# Changing a Nanobody Against a Regucalcin-like Protein: Questions and Results

The target is a regucalcin-like protein from Marmotini, possibly one domain of it.

Target sequence: MGQVEWAAWLDRDKPHNRFNDGKVDTNGRFVAGTMPEASAPGMWEPGQGSLYTLFADRSVVRQLDQLGIHNGLDWSLDHRTLYHVDSLDYSVRAYDYDVQTGGLGSGRHC

Starting nanobody, 123 residues, numbered sequentially along the chain: QVQLVESGGGLAKPGGSLRLSCVATGTTFSFYAMGWYRQAPGKDRELVAEIVGEPVLNYADSVKGRFTISRDDAKNAVYLQMSDLKSEDTAVYYCNILRLDSDDSRIGIILYWGQGTRVTVSS

Modelled complex:
Amino acid sequence: MGQVEWAAWLDRDKPHNRFNDGKVDTNGRFVAGTMPEASAPGMWEPGQGSLYTLFADRSVVRQLDQLGIHNGLDWSLDHRTLYHVDSLDYSVRAYDYDVQTGGLGSGRHC
Amino acid sequence: QVQLVESGGGLAKPGGSLRLSCVATGTTFSFYAMGWYRQAPGKDRELVAEIVGEPVLNYADSVKGRFTISRDDAKNAVYLQMSDLKSEDTAVYYCNILRLDSDDSRIGIILYWGQGTRVTVSS
Repeated sequence: MGQVEWAAWLDRDKPHNRFNDGKVDTNGRFVAGTMPEASAPGMWEPGQGSLYTLFADRSVVRQLDQLGIHNGLDWSLDHRTLYHVDSLDYSVRAYDYDVQTGGLGSGRHC
Repeated sequence: QVQLVESGGGLAKPGGSLRLSCVATGTTFSFYAMGWYRQAPGKDRELVAEIVGEPVLNYADSVKGRFTISRDDAKNAVYLQMSDLKSEDTAVYYCNILRLDSDDSRIGIILYWGQGTRVTVSS
């Protein structure tokens, strides 16, 4: 065996994007961000990144777009807030997080 | 490159125990699911046990109460403790990781498989 299988193809409109990292919430949902390849050393096209949630039934939802460089996410202790780090504009944003659905609410700068 | 290496298979008697190990290299701890499948001769591959994130564990009905999946983040490893083994547990056991990932031109849901480790349960 020792092989790789592609089960689904995402982000088809951005063939040079890649997932950087992700985390699983308390209900088994995988939240992960994409970012563009560097156009030159240290240079990235802005607005190319997205944040996705993969649900337990393997459906996928694009939660956010127009992101820069996904460089981390984490939840508050009660999981009612998702924090997202964007390394392209050096920002941390906080989003209301619906634990029952995995949906994101309004975002705000921290 | 993600690589999965299984070990711990072998011969056991009915009622015996084995512990399977799977070590992952070339990946971070960010994964959607990690677990064990098995394939007996003449049968389809079936899920045995999986970890979906840290709090969610799933087991096939046929192994509930007998098998336990666990992980060791420091060793980047997942384990399957098999107890009360039965002849129907005879199979090749494969480690599997399912995650969102990308290559040169694709982003998607990717399954990574190990080479398999054989478990034989016989009287």

No binding was measured for anything described here; the structures and the effects of every change are computed predictions.

## 1. S30V, P55V and Y112F

State how the S30V (CDR1), P55V (CDR2) and Y112F (CDR3) substitutions, made together in the starting design, alter the predicted interaction between the binder and the target.

Result: The interaction is predicted to be unaltered, so the starting design remains the baseline. Position 30 has no steady contact with the target before or after. Val55 rests against target Thr26 as Pro55 does, and Phe112 keeps Tyr112's place against target Val4. Elsewhere, binder Leu57 gains contact with target Ala56, while binder Trp113 loses its hydrogen bond to target Glu5. The level outcome probably reflects how well the nonpolar contacts survive.

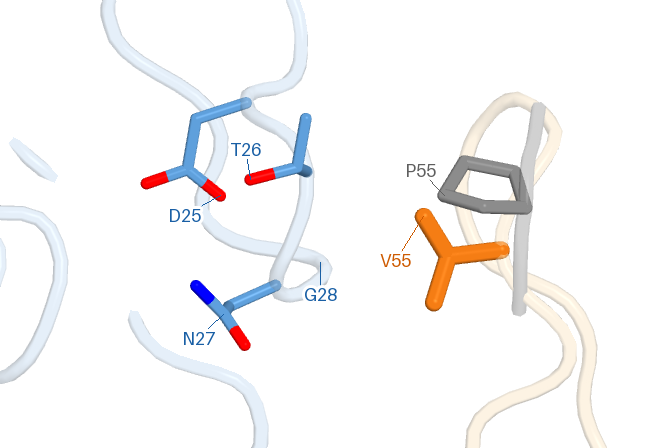
Close-up of P55V near target Thr26 and Asn27, with the old side chain in gray, the new one in orange and the target's residues in blue. Dashes in these pictures mark polar contacts in a single prediction; the text goes by what most predictions agree on, which may be fewer bonds.

## 2. Y32W, L98Y and D104Q

If Y32W (CDR1), L98Y and D104Q (both CDR3) were made together, would you predict a stronger or weaker binder?

Result: Neither; predicted binding is comparable to before, and the baseline stays as it is. Tyr32 lies against target Phe30 and Leu54 and hydrogen-bonds to the backbone of Phe55 and Ala56. Trp32 keeps the packing, extends it to Phe55 and Arg58, and hydrogen-bonds to the backbone of Gly28 instead. Tyr98 stays against target Arg58, as Leu98 does, and residue 104 only grazes Pro15 either way. Binder Leu100 gains contact with target Leu10, but Trp113 again loses its hydrogen bond to Glu5. One large aromatic side chain replaces another at 32, so gains and losses there may simply offset.

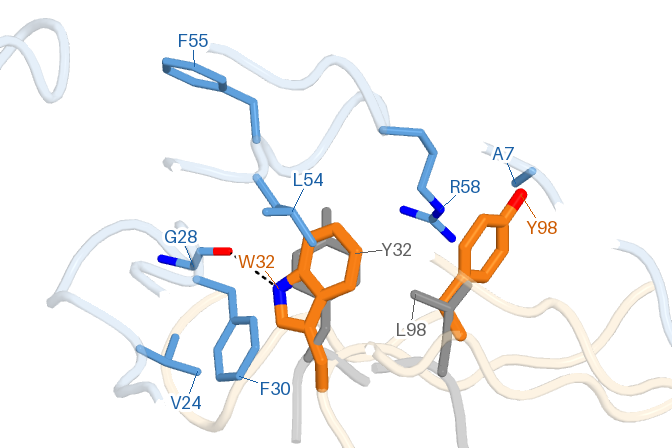
Close-up of Y32W and L98Y, with target residues including Phe30, Leu54 and Arg58.

## 3. L98V, L100E and S102E

What happens to predicted affinity for the target when L98V, L100E and S102E, all in CDR3, are introduced into the binder?

Result: Predicted affinity rises. All three changes carry forward, and the new baseline has Val98, Glu100 and Glu102. The direct contacts do not obviously improve: Val98 only grazes target Leu54 and Arg58, where Leu98 lies against Arg58, and Glu100 keeps Leu100's contacts with Phe19 and Phe30. Glu102 skims Arg18 and Phe19, where Ser102 rests on Arg18. Meanwhile binder Tyr32 gains contact with target Val24 and a hydrogen bond to the backbone of Gly28. A negative charge at 102 near positively charged Arg18 may help, but the variant does not separate the three changes.

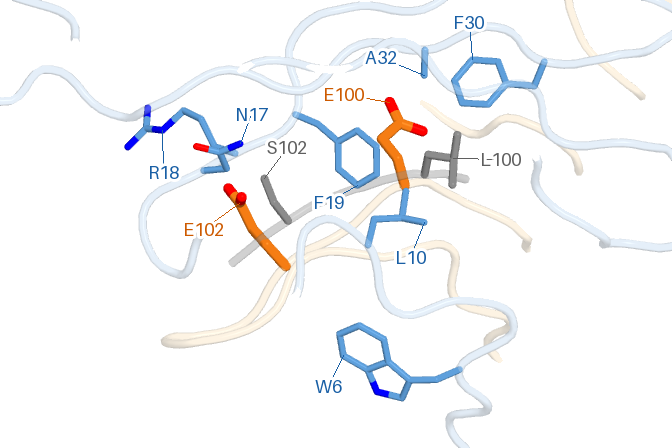
Close-up of L100E and S102E, with target residues including Arg18, Phe19 and Phe30.

## 4. Y32I and D101Y

State how the paired Y32I (CDR1) and D101Y (CDR3) substitutions alter the predicted interaction between the binder and the target.

Result: The interaction is predicted to be enhanced. Both changes join the baseline, which now has Ile32 and Tyr101. Ile32 keeps contact with target Phe30 but gives up Tyr32's contacts with Val24 and Leu54 and its hydrogen bond to the backbone of Gly28. Tyr101 lies against target Trp6, whereas Asp101 only grazes Phe19. Around them, binder Val56 reaches Gly28, Glu102 gains a hydrogen bond to the backbone of Phe19, and Ile109 exchanges Ala8 for Phe19. The new aromatic contact with Trp6 is a plausible contributor, though its share cannot be isolated.

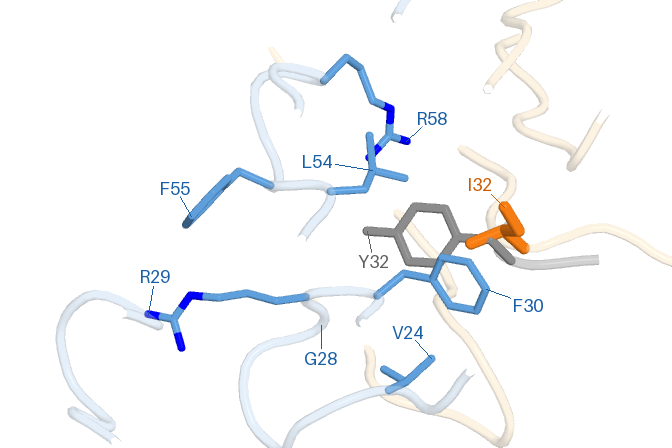
Close-up of Y32I, with target residues including Val24, Phe30 and Leu54.

## 5. G108E and L111M

If G108E and L111M, both in CDR3, were made together, would you predict a stronger or weaker binder?

Result: Much weaker, by prediction; neither change is kept. Gly108 brushes several target residues, including Trp6, Ala8 and Phe19, while Glu108 lies against Ala7. Leu111 pairs backbone to backbone with target Glu5 and packs against Glu5, Ala7 and Arg58; Met111 shifts both pairing and packing to Trp6. Binder Tyr101 and Arg106 lose Trp6, and Glu102 loses its packing on Arg18. Putting a large, charged side chain in place of glycine probably disturbs this crowded region, but L111M may share the blame.

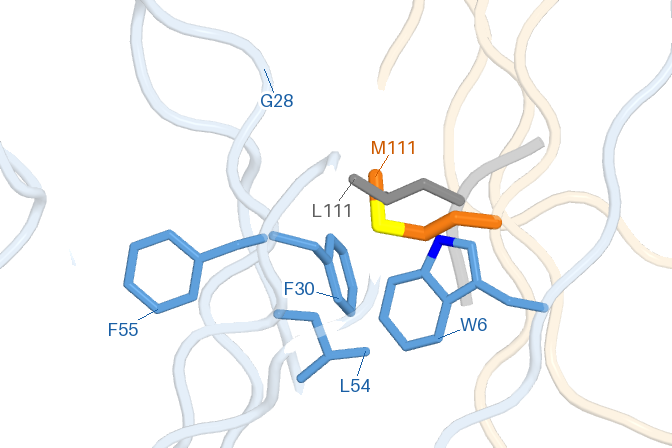
Close-up of L111M, with the old binder laid onto the new pose and target residues including Trp6, Phe30 and Leu54.

## 6. Y101F and I110E

What happens to predicted affinity for the target when Y101F and I110E, both in CDR3, are introduced into the binder?

Result: Predicted affinity holds steady, and the baseline is unchanged. Phe101 stays against target Trp6, just as Tyr101 does. Glu110 also keeps Ile110's contact with Trp6 and adds one with Val4. Tyrosine and phenylalanine share an aromatic ring, so the hydroxyl group at 101 seems dispensable here.

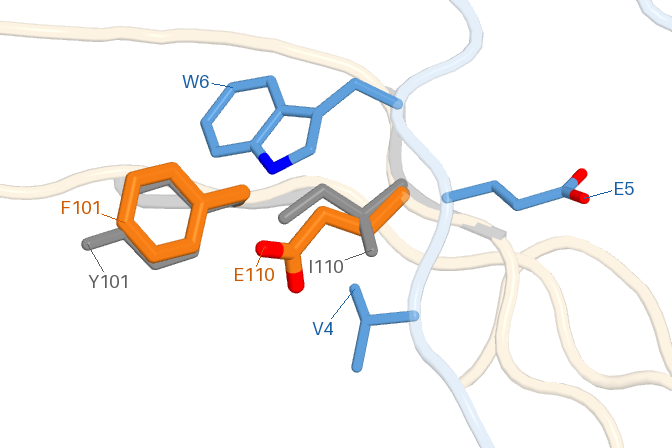
Close-up of I110E and Y101F beside target Val4, Glu5 and Trp6.

## 7. I32M and Y101V

State how the I32M (CDR1) and Y101V (CDR3) substitutions, made together, alter the predicted interaction between the binder and the target.

Result: The interaction is predicted to be diminished, and the baseline keeps Ile32 and Tyr101. Met32 holds on to target Phe30 and adds Leu54. Val101, however, loses Trp6 and merely skims Phe19. Binder Val52 gains Phe30 while Glu100 loses it, and Ile109 trades Leu54 for Leu10. Valine has no aromatic ring to offer Trp6, which makes Y101V the likelier cause, although the pair is not tested apart.

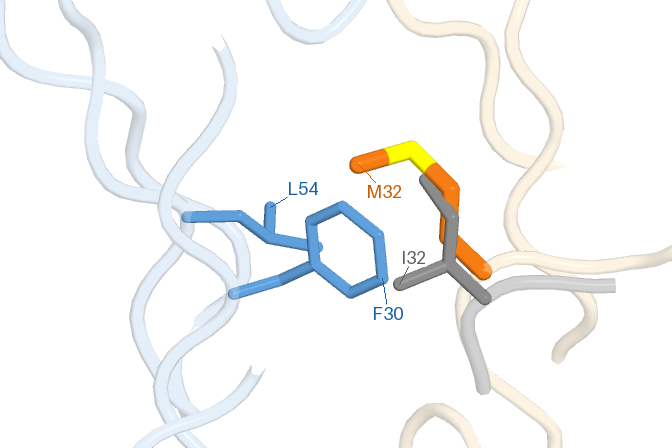
Close-up of I32M beside target Phe30 and Leu54.

## 8. I32T, E50V and L111G

If I32T (CDR1), E50V (CDR2) and L111G (CDR3) were made together, would you predict a stronger or weaker binder?

Result: Far weaker, by prediction, so none of the three is adopted. Thr32 still touches target Phe30. Glu50 forms a salt bridge with target Arg58, whereas Val50 only grazes that residue. Gly111 retains the backbone pairing with target Glu5 but loses Leu111's packing on Glu5, Ala7 and Arg58. Binder Val56 also loses Gly28, and Glu102 its packing on Arg18. Uncharged valine cannot form a salt bridge, which probably accounts for part of the drop; the lost leucine side chain may account for more.

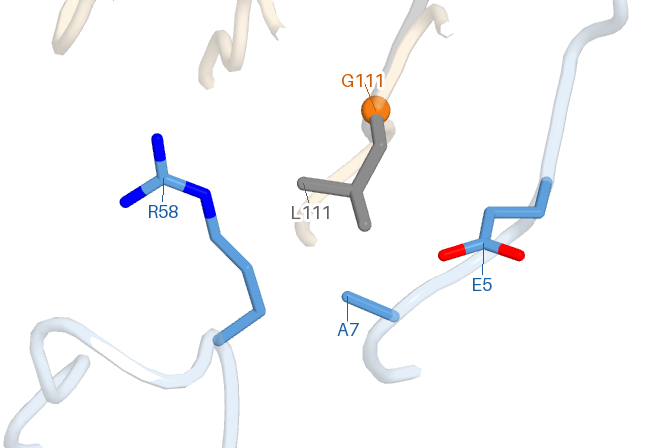
Close-up of L111G beside target Glu5, Ala7 and Arg58.

## 9. D104N and I110L

What happens to predicted affinity for the target when D104N and I110L, both in CDR3, are introduced into the binder?

Result: Predicted affinity is steady, and the baseline stands. Asp104 only grazes target Pro15 and His16; Asn104 still grazes Pro15. Leu110 keeps Ile110's contact with Trp6 and adds Val4. Leucine and isoleucine are both nonpolar and equal in size, so a level result at 110 is unsurprising.

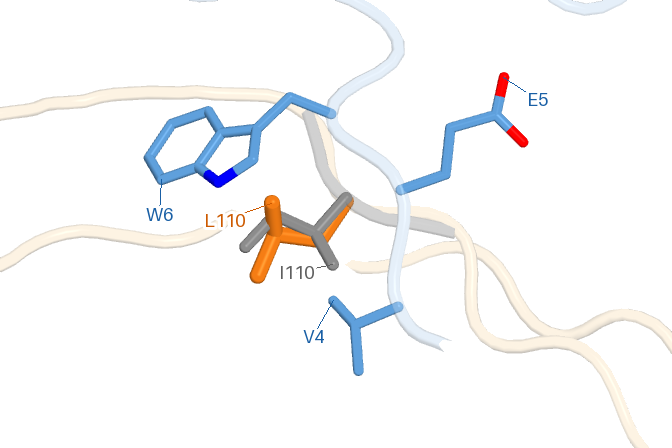
Close-up of I110L beside target Val4, Glu5 and Trp6.

## 10. E100L, I107S and I110L

State how the E100L, I107S and I110L substitutions, all in CDR3, alter the predicted interaction between the binder and the target.

Result: They are predicted to leave the interaction unaltered, and the baseline does not move. Leu100 occupies the same place against target Phe19 and Phe30 as Glu100, and Leu110 stays on Trp6. The largest shift is at 107. Ile107 packs against Leu10, Asp11, Asn17, Arg18, Phe19 and Thr34, but Ser107 keeps only Phe19. It retains the backbone pairing with Leu10 and gains a hydrogen bond to the backbone of Asn17. That polar contact may compensate for the lost packing. Nearby, contact with Phe19 passes from binder Ile109 to Glu102.

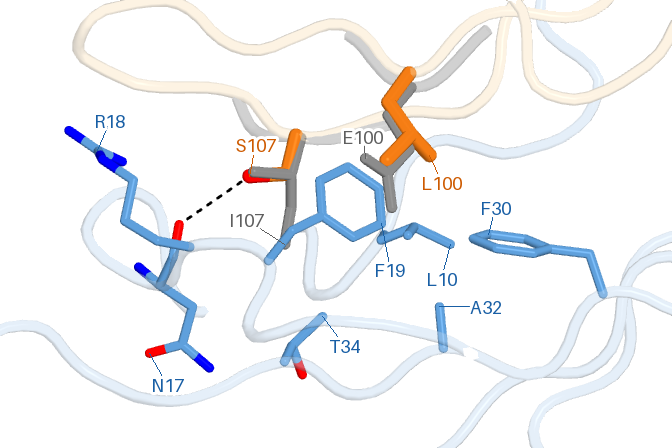
Close-up of I107S and E100L, with target residues including Leu10, Asn17, Phe19 and Phe30.

## 11. V56F and N58R

If V56F and N58R, both in CDR2, were made together, would you predict a stronger or weaker binder?

Result: Stronger, by prediction. Both changes carry forward, giving a baseline with Phe56 and Arg58. Phe56 touches the same target residues as Val56: Thr26, Asn27 and Gly28. Asn58 hydrogen-bonds to the backbone of Asn27; binder Arg58 keeps that bond, adds one to the backbone of Gly28 and packs against Ala56. It also sits close to target Arg58, a like charge that would normally be unfavorable. The longer side chain's extra contacts may outweigh that cost, but the larger ring at 56 could matter too.

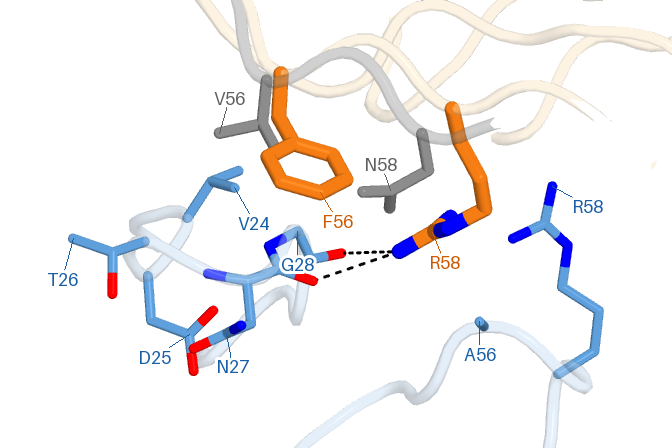
Close-up of V56F and N58R, with target residues including Thr26, Asn27, Gly28 and Arg58.

## 12. F31I and I110V

What happens to predicted affinity for the target when F31I (CDR1) and I110V (CDR3) are introduced into the binder?

Result: Predicted affinity does not change appreciably, and the baseline is retained. Residue 31 makes no steady contact with the target in either form. In the current baseline, Ile110 touches target Val4 and Trp6; Val110 keeps only Trp6. The backbone of binder Asp104 also loses a hydrogen bond to target Arg18. Valine is slightly smaller but still nonpolar, which may be enough at 110.

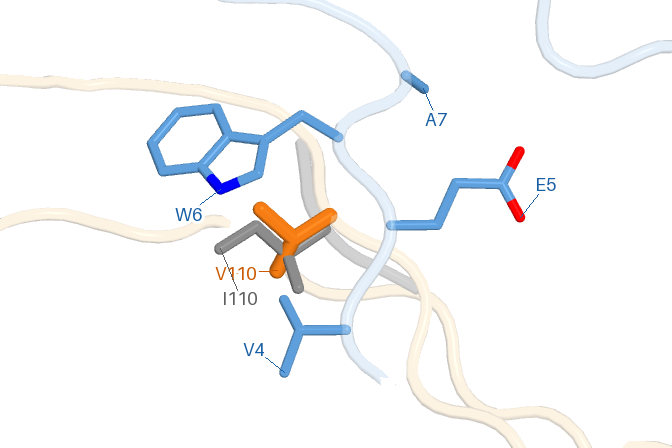
Close-up of I110V, with target residues including Val4 and Trp6.

## 13. F29S, I107L and I110V

State how the F29S (CDR1), I107L and I110V (both CDR3) substitutions alter the predicted interaction between the binder and the target.

Result: No real alteration is predicted, and the baseline continues as before. Position 29 has no steady target contact with either residue. Leu107 preserves the backbone pairing with target Leu10 and the packing on Asp11, Asn17, Arg18, Phe19 and Thr34, losing only the packing on Leu10. Val110 gives up Val4 but keeps Trp6, and Asp104's backbone hydrogen bond to Arg18 disappears. Leucine is as large and nonpolar as isoleucine, which probably explains why 107 tolerates it.

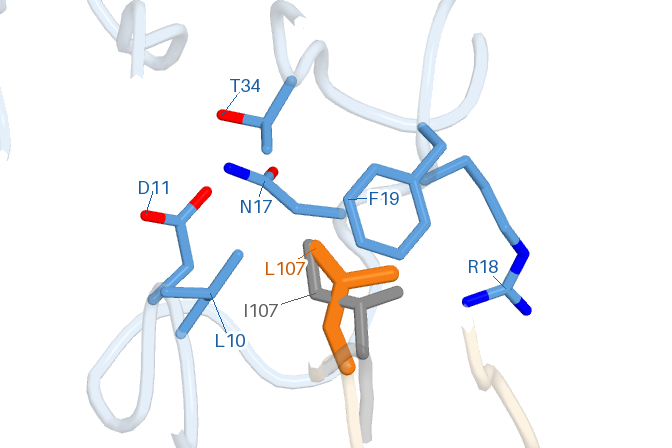
Close-up of I107L, with target residues including Leu10, Asn17, Phe19 and Thr34.

## 14. E100M and I110V

If E100M and I110V, both in CDR3, were made together, would you predict a stronger or weaker binder?

Result: Neither; the two designs are predicted to be comparable, and the baseline holds. Met100 rests on target Phe19 and Phe30, exactly as Glu100 does. Val110 loses Val4 and keeps Trp6, while binder Glu102 gains contact with Phe19. A negative charge at 100 therefore seems unnecessary, provided the side chain still reaches the two phenylalanines.

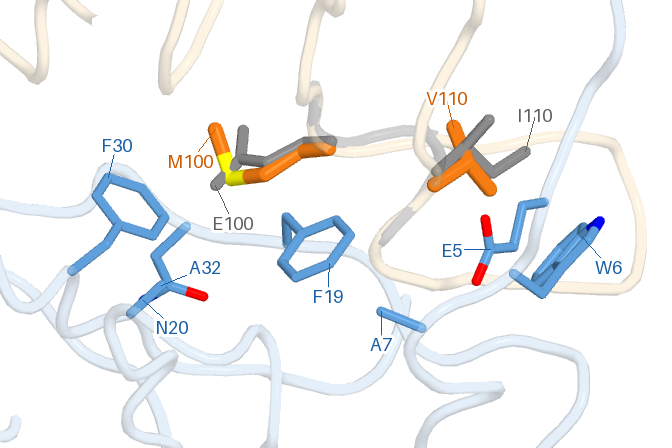
Close-up of E100M and I110V, with target residues including Trp6, Phe19 and Phe30.

## 15. F56K and I110Y

What happens to predicted affinity for the target when F56K (CDR2) and I110Y (CDR3) are introduced into the binder?

Result: Predicted affinity falls sharply, and the baseline keeps Phe56 and Ile110. Lys56 gains a hydrogen bond to the backbone of target Thr26 and still touches Thr26 and Asn27, but loses Gly28. Tyr110 retains Val4 and Trp6. Binder Arg58 loses its hydrogen bond to the backbone of Gly28. Exchanging a nonpolar ring for a charged chain may suit this site poorly, yet the contacts do not fully explain so large a fall, and either change could be responsible.

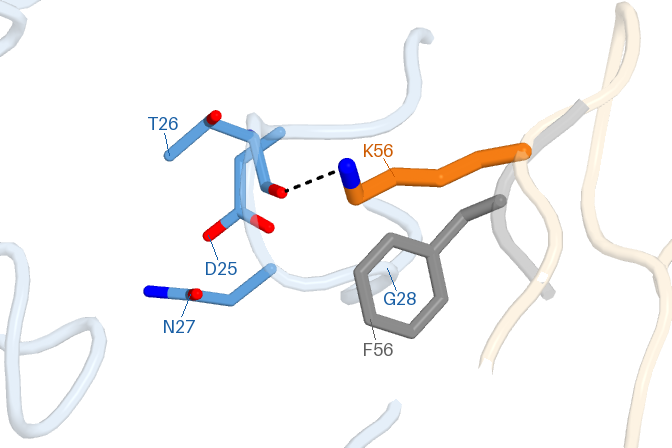
Close-up of F56K beside target Asp25, Thr26, Asn27 and Gly28.

## 16. Y101R and E102I

State how the Y101R and E102I substitutions, neighbors in CDR3, alter the predicted interaction between the binder and the target.

Result: The interaction is predicted to be diminished, and neither change is kept. Tyr101 packs against target Trp6, but Arg101 finds no steady contact. Ile102 stays against Arg18 while losing Glu102's hydrogen bond to the backbone of Phe19. Binder Glu100 also loses Phe30, and Asp104 its backbone hydrogen bond to Arg18. Losing both an aromatic side chain facing Trp6 and a negative charge beside Arg18 likely hurts, in proportions this variant cannot reveal.

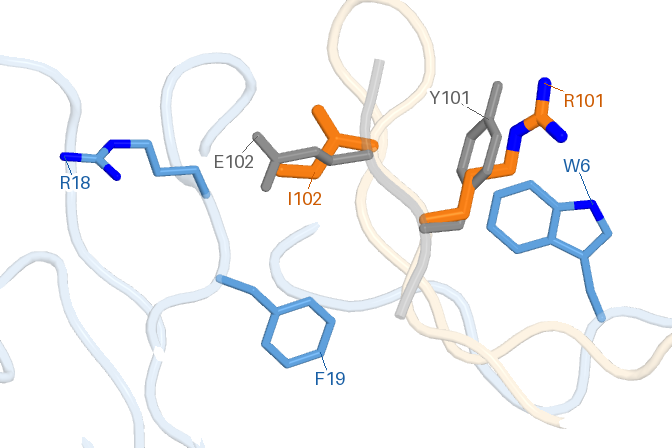
Close-up of E102I and Y101R beside target Trp6, Arg18 and Phe19.

## 17. E50T and Y112F

If E50T (CDR2) and Y112F (CDR3) were made together, would you predict a stronger or weaker binder?

Result: Weaker, by prediction, and the baseline is left as it was. Thr50 replaces Glu50's salt bridge to target Arg58 with a hydrogen bond. Phe112 keeps Tyr112's contact with Val4. Binder Tyr37 gains contacts with Ala56 and Arg58, but Ile32 loses Leu54, and binder Arg58 loses its hydrogen bond to the backbone of Gly28 as it moves away from target Arg58. Neutral threonine cannot replace glutamate's charge, a likely reason for the decline, though Y112F is not excluded.

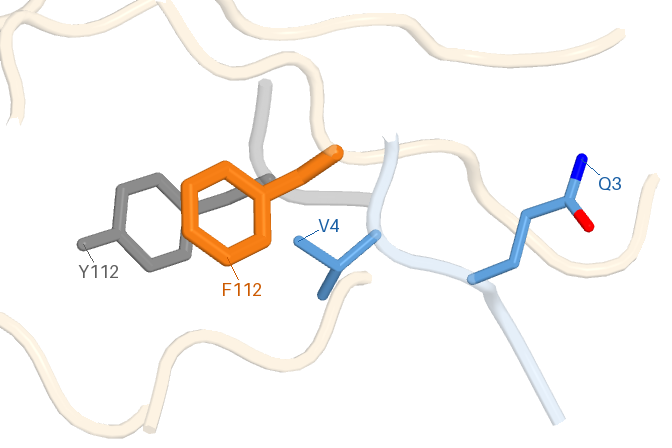
Close-up of Y112F beside target Gln3 and Val4.

## The best design

The best design is the baseline set by V56F and N58R. It differs from the start by Y32I, V56F, N58R, L98V, L100E, D101Y and S102E, and is predicted to bind far better.

Best design: QVQLVESGGGLAKPGGSLRLSCVATGTTFSFIAMGWYRQAPGKDRELVAEIVGEPFLRYADSVKGRFTISRDDAKNAVYLQMSDLKSEDTAVYYCNIVREYEDDSRIGIILYWGQGTRVTVSS

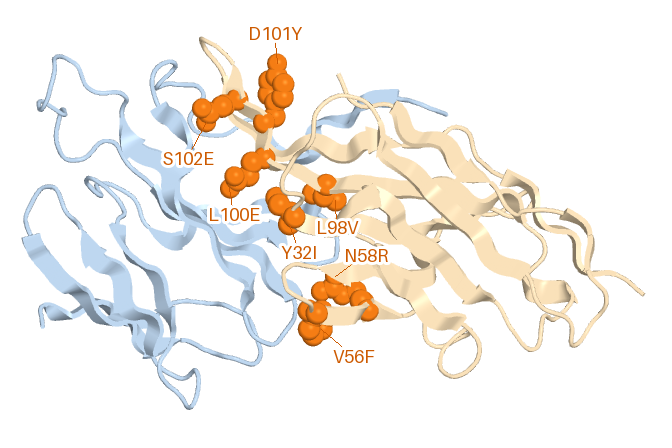
The whole final complex, with the target in pale blue, the binder in pale orange and the side chains that differ from the start as orange spheres.

## What this target wants from a binder

The predictions favor a CDR3 that pairs backbone to backbone with target Glu5, Ala7, Ala8 and Leu10, supported by selected side chains. At 101 they favor an aromatic residue against Trp6: tyrosine and phenylalanine rank alike, while valine and arginine appear only in weaker variants. At 102, glutamate suits the area around Arg18 and Phe19, though it was never tested alone.

In CDR2, an acid at 50 is favored opposite target Arg58; both replacements accompany losses. Phenylalanine at 56 and arginine at 58 arrive together in an improvement, and lysine at 56 appears in a steep decline. In CDR1, isoleucine at 32 works against Phe30, but its separate value is unproven.

Some positions are forgiving. Residue 100 can be glutamate, leucine or methionine, and 107 accepts leucine or serine in the combinations tried. Position 110 tolerates leucine, valine or glutamate, while tyrosine there remains in doubt. Changes at 29, 30 and 31, which lack steady contact, bring no predicted gain.

The predictions advise against replacing Gly108 with a bulky charged residue, trimming or swapping Leu111, or giving up the charge at 50. Because these changes were made in company, each warning is a likelihood rather than a settled rule.